Interviewer: The target is the Ribonucleases P/MRP subunit Pop8-like domain-containing protein from Candida auris.

Target sequence: MEAEVPPQWENLHLSVTCDPSLQQTRPQLYEKLNIDLLTWRTLITNALADMYGIVGEARHFDILAKQQKTPALDAVIRVMPEDKDVFITSLASYNFSLSDHLGQEYDVTASITVKNSSPYLGSLVTSELADL

Starting minibinder: NKKSNPKSSFILEIEYALDIVLEILKELAGSPEEYEELAAEVREEYAELEEEGEVEEISLTIAIDEDGELGVSLKPVN

A model of the two together, with the target as the first chain:
């Protein structure tokens, strides 16, 4: 009888939340919001660096997927299980301006929420990112 | 249709895409036979995307129909 292999990854479901004024005053800009994969990498790296400096930004992560349909504000990443708390703390504390990444018309404050985590990617996909 | 079967669409980098999709199928397929069937279909679709040569990002769609049958499709984004 083979021993069960422990999970090698923790998957995190991330979502950007911006100041509601963007949707209220510029709904067409809001509906076109698309946080691309490069921007996700930049946001996550910046959040780690802000909280933990060089040690934090050296933590490994892979961006597995992002939401396709706009407003596309959600992504799933994977991290080493021992780093889970480092990522959750850093991302939850990180505030930024969308304009730094998307242009001056997006001059609103935004933050990141870790909506869920699981070592099992399929459960995140079916329960958290369903596009219903 | 506001109440439809579960469906998810994602943007993946092609570098990780095959491994990600196969990992998802291992978790969602109801049997080893279903897994192997879907994996073979995914590998064929992935090979076609690689042959196009200009694909950097792909769209993955995962759906579960009313009978609980899993469907997967891959399309280029570029």

Designer: All structures and binding outcomes here are computer predictions, not measurements.

Interviewer: I need a binder at least as good as the starting one. Does the I11E/E23N mutant clear that bar?

Designer: No, it is predicted to fall far short. The binder's Ile11, in its first strand, pairs backbones with target Lys66 and rests against Lys66 and Gln68, while binder Glu23, in the first helix, grazes target Leu121. The mutant has no reliable pose, so blaming lost isoleucine packing is only an inference.

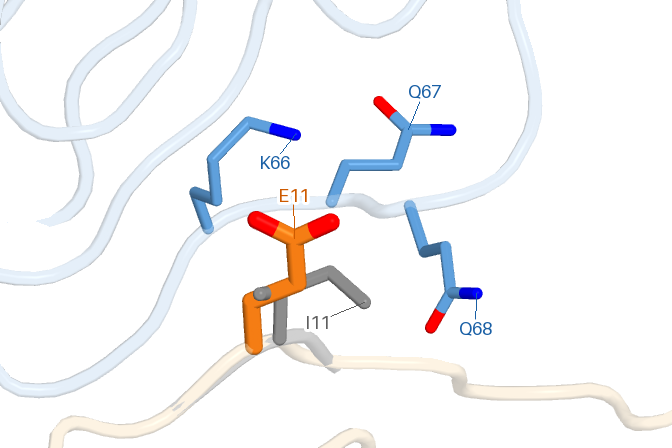
I11E beside target Lys66 and Gln68, with the old side chain gray, the new one orange and target residues blue. The close-ups each come from a single predicted structure, whose polar contacts are dashed; some don't hold up in repeat predictions, and the text doesn't count them.

Interviewer: Should S8N/E23Q be considered a gain-of-binding mutant?

Designer: No, predicted binding is neutral. In the binder's first strand, Asn8 meets target Leu129 as serine did. Binder Gln23 sits more firmly against target Leu121, but binder Phe10 leaves target Ala65, so the changes may cancel.

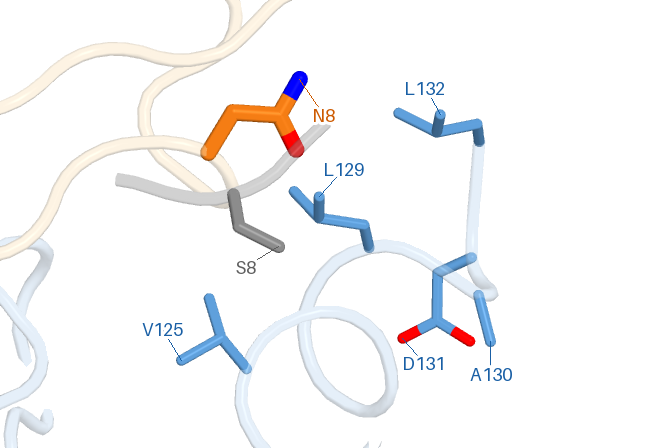
S8N near target Leu129, Ala130 and Asp131.

Interviewer: Suppose I introduce S8N/L12P/S59T. What happens to binding?

Designer: Predicted binding decreases, with no dependable pose. Originally, binder Leu12 touches target Ala65, and Ser59, in the binder's second strand, hydrogen-bonds to target Gln68. Proline lacks a backbone amide hydrogen and may disturb the first strand here.

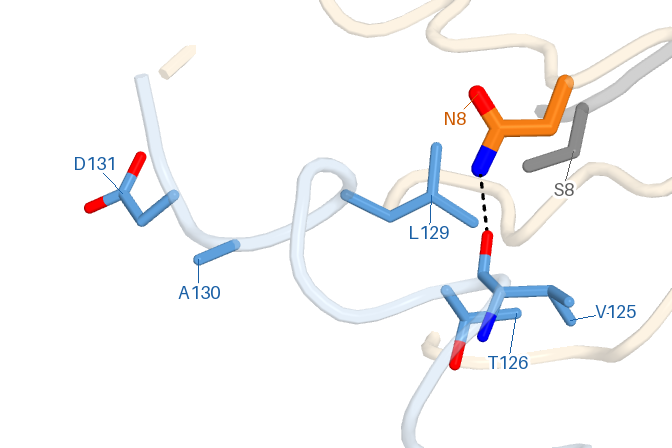
S8N with target Val125, Thr126 and Leu129.

Interviewer: True or false: S8A/R43K/E51A weakens the binder.

Designer: False; predicted binding barely shifts. Binder Ala8 still meets target Leu129, suggesting the serine hydroxyl is dispensable. Positions 43 and 51, in the binder's second helix, make no lasting target contact before or after.

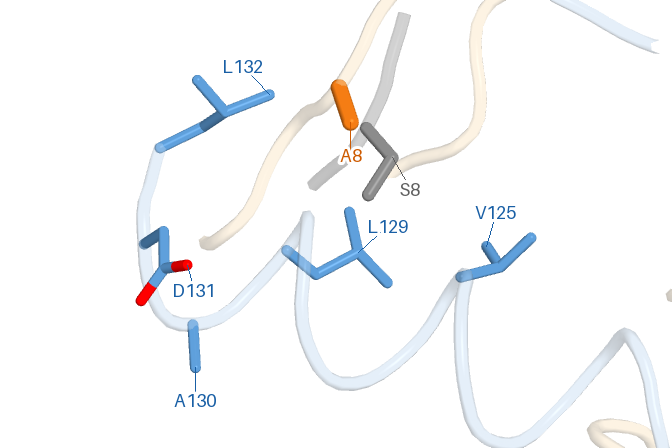
S8A near target Leu129 and Ala130.

Interviewer: Does N5W/L28K make the binder less effective?

Designer: No, it is modelled as about equally effective. The binder's previously unengaged position 5 reaches target Leu132, as does binder Pro6. On the first helix, Lys28 trades leucine's contact with target Gly122 for a hydrogen bond to target Thr126. Packing lost by binder Phe10 and Ile24 may offset these gains, and the starting sequence remains the working design.

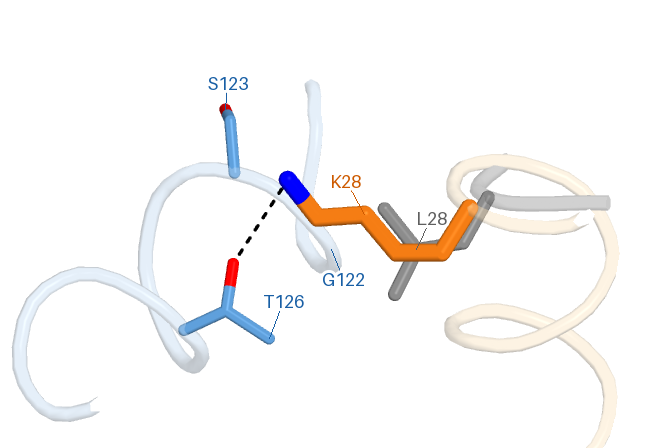
L28K beside target Gly122, Ser123 and Thr126.

Interviewer: Is S8D/L12F/E57D expected to increase affinity?

Designer: No, a large decrease is expected. Phenylalanine may be too bulky where binder Leu12 meets target Ala65, and binder Asp8 would put charge near target Leu129. Glu57, in the binder's second strand, only brushes target Leu37 beforehand. Without a trustworthy pose, the cause stays open.

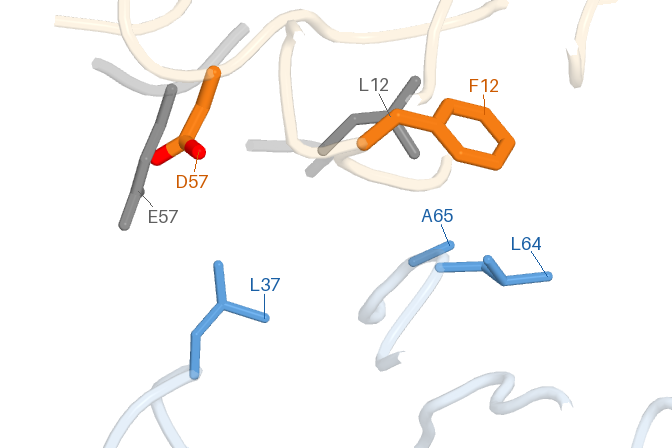
L12F and E57D with target Leu37, Leu64 and Ala65.

Interviewer: Does S8A/F10L/E13P at least match the working design?

Designer: Yes, and it is predicted to surpass it. Binder position 8 moves from target Leu129 to Ala130, and position 10 from target Ala65 and Val125 to Leu129. Binder Pro13 keeps target Leu37 and adds Leu64, which binder Tyr16 also reaches. A compact nonpolar ring plausibly suits those leucines better than glutamate, though no replacement is isolated. All three enter the working design.

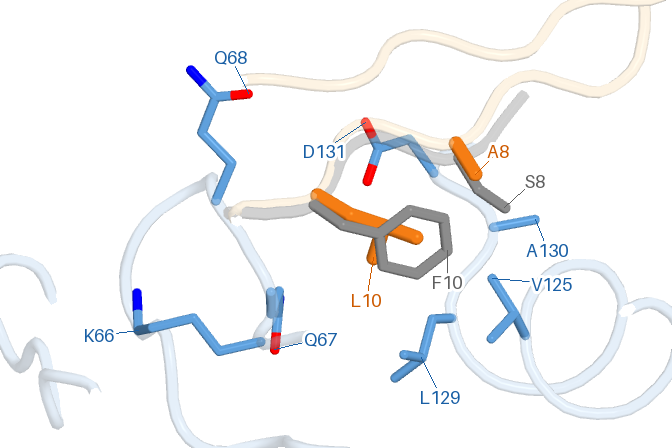
F10L and S8A near target Val125, Leu129 and Ala130.

Interviewer: Does I11T/E23D/I24V count as a gain of binding?

Designer: No, it loses heavily in predicted binding. Binder Thr11 gives up the backbone bond to target Lys66, and binder Ser9 its bond to target Gln68, suggesting that the paired strands loosen. On the binder's helix, Asp23 loses target Leu121, and position 24 shifts from target Val125 to Gly122.

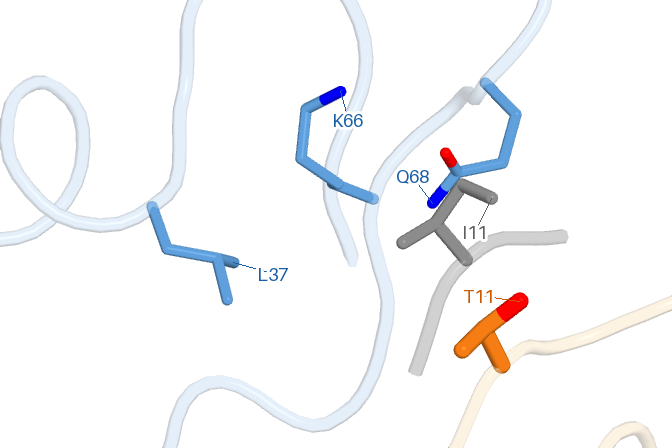
I11T among target Leu37, Lys66 and Gln68.

Interviewer: What happens to binding with L28N/E57M?

Designer: It is computed to decrease. Binder Asn28 hydrogen-bonds to target Thr126, which leucine only skims in the working design, and binder Met57 lies against target Leu37 as glutamate did. These contacts don't explain the loss.

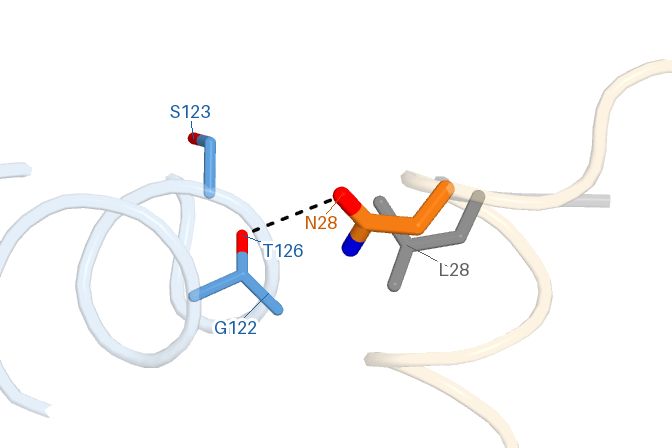
L28N next to target Gly122 and Thr126.

Interviewer: True or false: L10Y/P13M makes a weaker binder.

Designer: True, it is predicted to be much weaker. Binder Tyr10 leaves target Leu129 for Ala65 and Val125 and hydrogen-bonds to target Glu128. Binder Met13 keeps target Leu37 but loses Leu64. The new bond apparently cannot make up for altered packing or the loss of proline's rigidity.

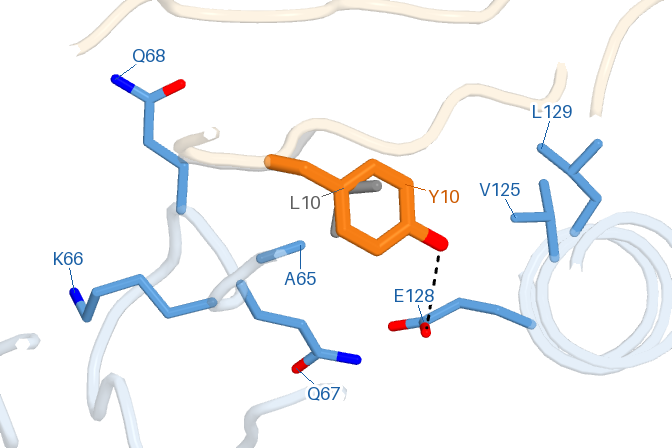
L10Y with target Ala65, Val125, Glu128 and Leu129.

Interviewer: Does A8V/E23Y leave the binder less effective?

Designer: Yes, far less effective in the predictions. Binder Ala8 ordinarily nestles against target Ala130, and binder Glu23 against target Leu121. Both replacements add bulk and could crowd those sites, but the mutant's placement is too uncertain to tell.

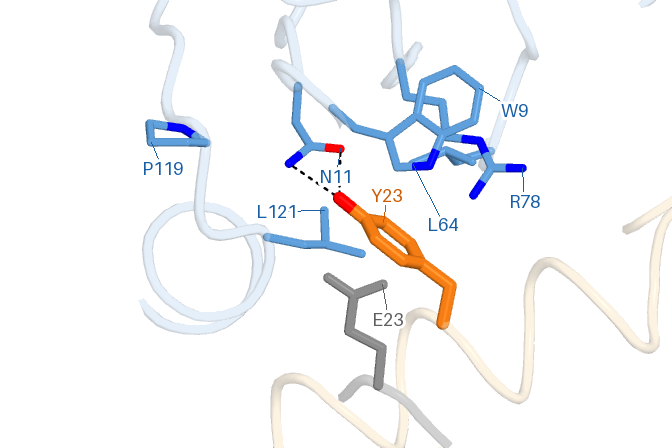
E23Y near target Arg78, Pro119 and Leu121.

Interviewer: Should we expect higher affinity from P13F/E27Q/I62S?

Designer: No, a steep drop is expected. Binder Phe13 keeps target Leu37 and exchanges Leu64 for Ile63. On the first helix, Gln27 extends beyond target Gly122 to Ser123 and Thr126, while binder Glu23 loses target Leu121. Binder position 62 has no stable target contact either way, though serine there might weaken the binder's own fold.

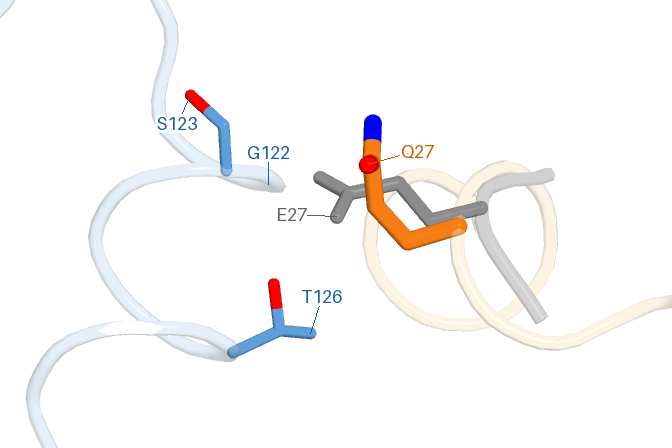
E27Q by target Gly122, Ser123 and Thr126, with the old binder laid onto the new pose.

Interviewer: Is K7Q/S9Y/I24M at least as good as the working design?

Designer: No, its predicted binding falls short. Binder Tyr9 keeps the backbone bond to target Gln68 but moves its packing to target Lys69. Binder Gln7 grazes target Leu129 instead of Asp131, and binder Met24 retains target Val125. Binder Pro13 also loses target Leu64, but no single cause stands out.

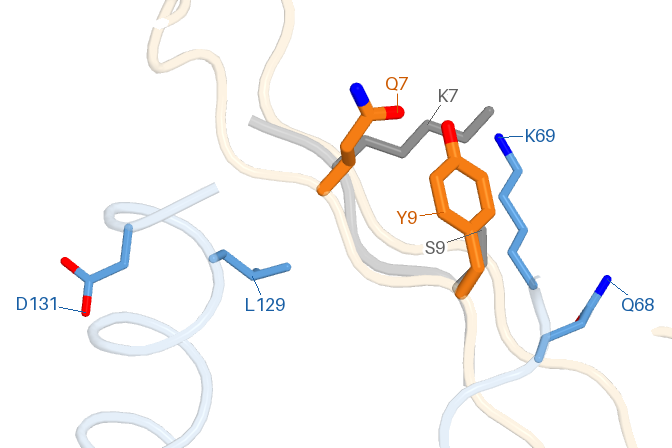
S9Y and K7Q with target Gln68, Lys69, Leu129 and Asp131.

Interviewer: Is I11P/I24V/S73E a gain-of-binding mutant?

Designer: No, the predicted loss is large, and no credible pose emerges. Proline cannot donate a backbone hydrogen bond, so it may break binder position 11's pairing with target Lys66. Binder Val24 also shortens a side chain that meets target Val125. Ser73, in the binder's third strand, has no regular target contact to lose.

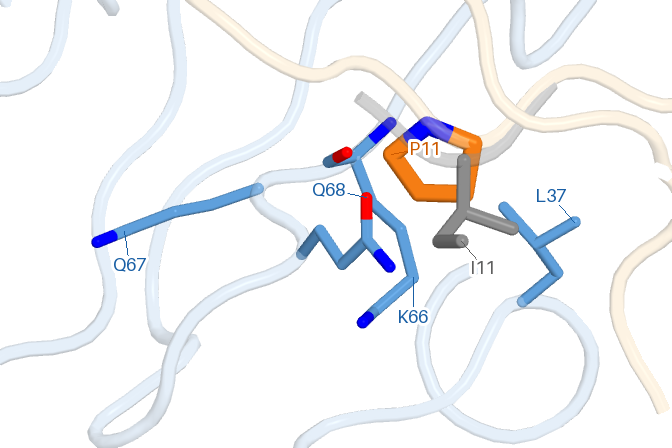
I11P by target Lys66 and Gln68, with the mutant laid onto the earlier design's pose.

Interviewer: If I introduce S9Y/P13I/E27S, how does binding respond?

Designer: Modelled binding falls sharply, and the pose shifts. Binder Tyr9 keeps only its backbone bond to target Gln68, binder Ile13 merely skims the target leucines that proline rested on, and binder Leu10 loses target Leu129. Binder Ser27 bonds to target Gly122's backbone, seemingly too little to offset the looser strand.

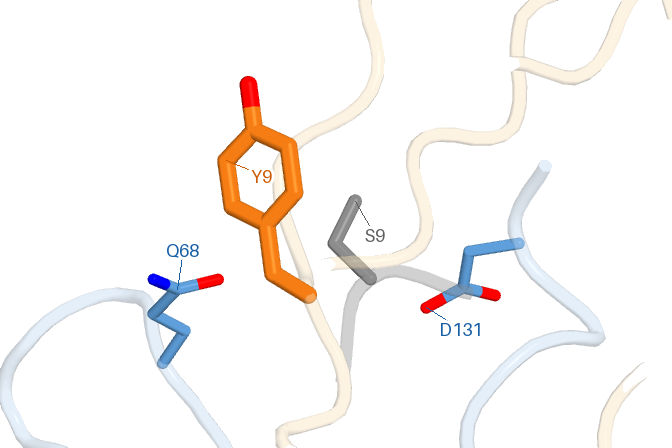
S9Y beside target Gln68 and Asp131.

Interviewer: True or false: P6Y/I20M weakens binding.

Designer: False, predicted binding becomes much stronger. Where binder Pro6 had no lasting contact, tyrosine lies against target Thr126 and Ala130 and hydrogen-bonds to Thr126's backbone. On the first helix, Met20 keeps target Leu64 and Leu121 and adds Val125. Binder Ser9 also gains hydrogen bonds to target Asp131. The strand's near end may now be better anchored, though the credit is shared. Both replacements join the working design.

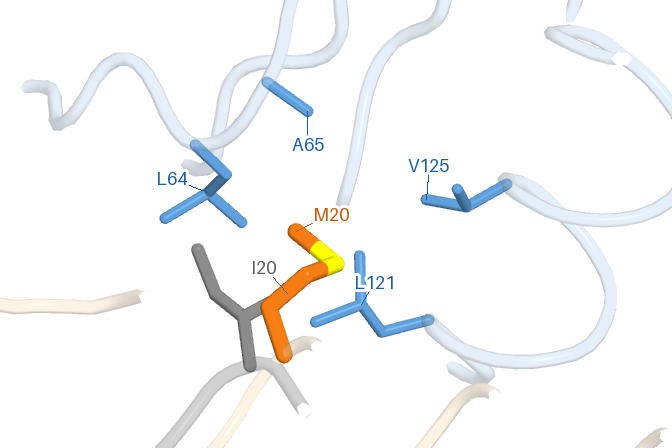
I20M among target Leu64, Leu121 and Val125.

Interviewer: Does K7M/P13M/I24L render the binder less effective?

Designer: Yes, much less, by prediction, and its pose is unresolved. Replacing binder Lys7, which pairs backbones with target Asp131, removes a like charge near target Lys69. Any relief is perhaps outweighed by disturbing binder Pro13 on target Leu37 and Leu64, or binder Ile24 on target Val125 and Thr126.

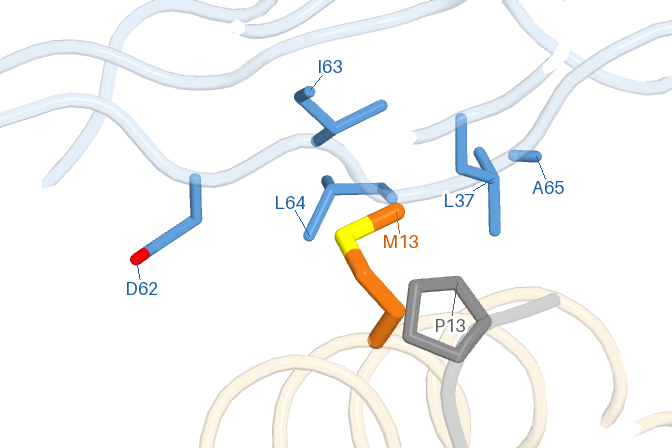
P13M near target Leu37, Ile63 and Leu64, with the mutant laid onto the earlier design's pose.

Interviewer: Is L12M/M20V expected to raise affinity?

Designer: Yes, an increase is expected. Binder Met12 touches target Ala65 as leucine did, while binder Val20 loses target Val125 and only brushes Leu64 and Leu121. Binder Pro13 moves from target Leu64 to Ile63. The contacts offer no clear reason for the gain. Both replacements carry into the working design.

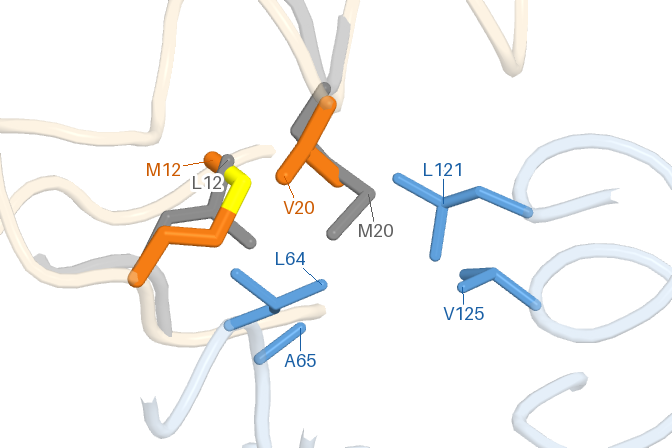
M20V and L12M with target Leu64, Ala65, Leu121 and Val125.

Interviewer: Does K7W/I11Q clear the bar set by that design?

Designer: No, it is predicted to fall short. Binder Trp7 keeps the backbone bond to target Asp131 and adds packing there. Binder Gln11 still pairs with target Lys66 but loses Leu37 and Gln68, and binder Ser9 drops a hydrogen bond to target Asp131. This suggests that isoleucine's side chain matters beyond the backbone pairing.

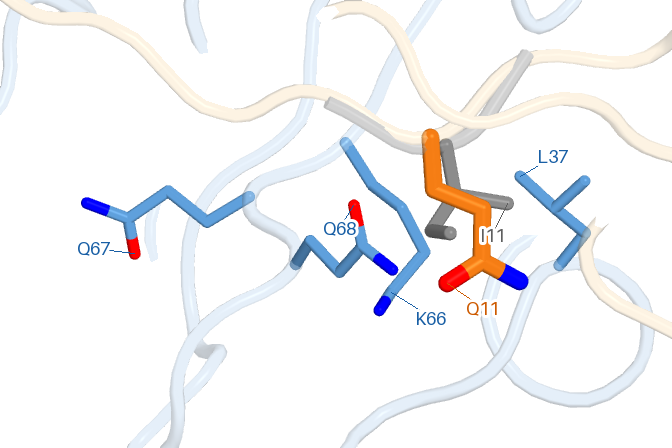
I11Q beside target Leu37, Lys66 and Gln68.

Interviewer: Which design comes out best overall?

Designer: The one carrying P6Y/S8A/F10L/L12M/E13P/I20V, which is predicted to bind far better than the start, with a confidently modelled interface.

Final sequence: NKKSNYKASLIMPIEYALDVVLEILKELAGSPEEYEELAAEVREEYAELEEEGEVEEISLTIAIDEDGELGVSLKPVN

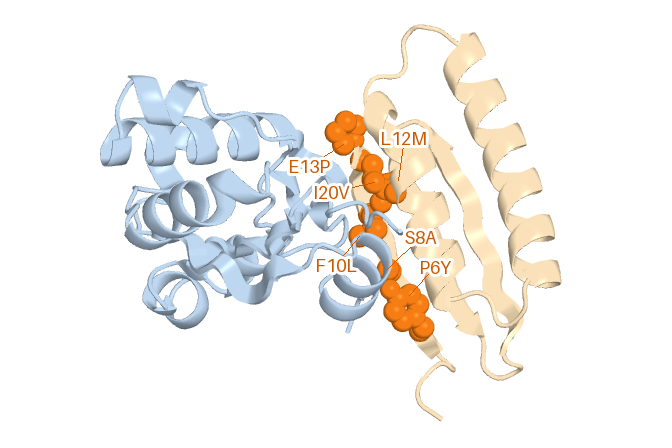
The final complex, with the target pale blue, the binder pale orange and side chains that differ from the start as orange spheres.

Interviewer: What does this target want from a binder?

Designer: The predictions favor a strand whose positions 7, 9 and 11 pair backbones with target Asp131, Gln68 and Lys66, respectively. Along it, they favor nonpolar binder side chains: Leu10 on target Leu129, branched Ile11 on target Leu37, Lys66 and Gln68, flexible Met12 on target Ala65, and compact Pro13 on target Leu37 and Ile63. Binder Tyr6 offers target Thr126 both a ring and a hydrogen bond, while the binder's small, polar Ser9 and Ser59 bond to target Asp131 and Gln68.

On the binder's first helix, Tyr16 meets target Asp62, Leu64 and Arg78. Binder Glu23 and Glu27, with nonpolar Ile24 and Leu28, cover the target helix from Leu121 to Thr126, and a small valine suffices at binder position 20.

The predictions disfavor mutants with polar residues or proline at binder position 11, proline or phenylalanine at 12, tyrosine at 9 or 10, or larger side chains in place of Pro13. Each of these comes with other replacements, so individual blame remains an inference. Extra hydrogen bonds alone don't ensure better predicted binding, particularly when the strand's packing loosens.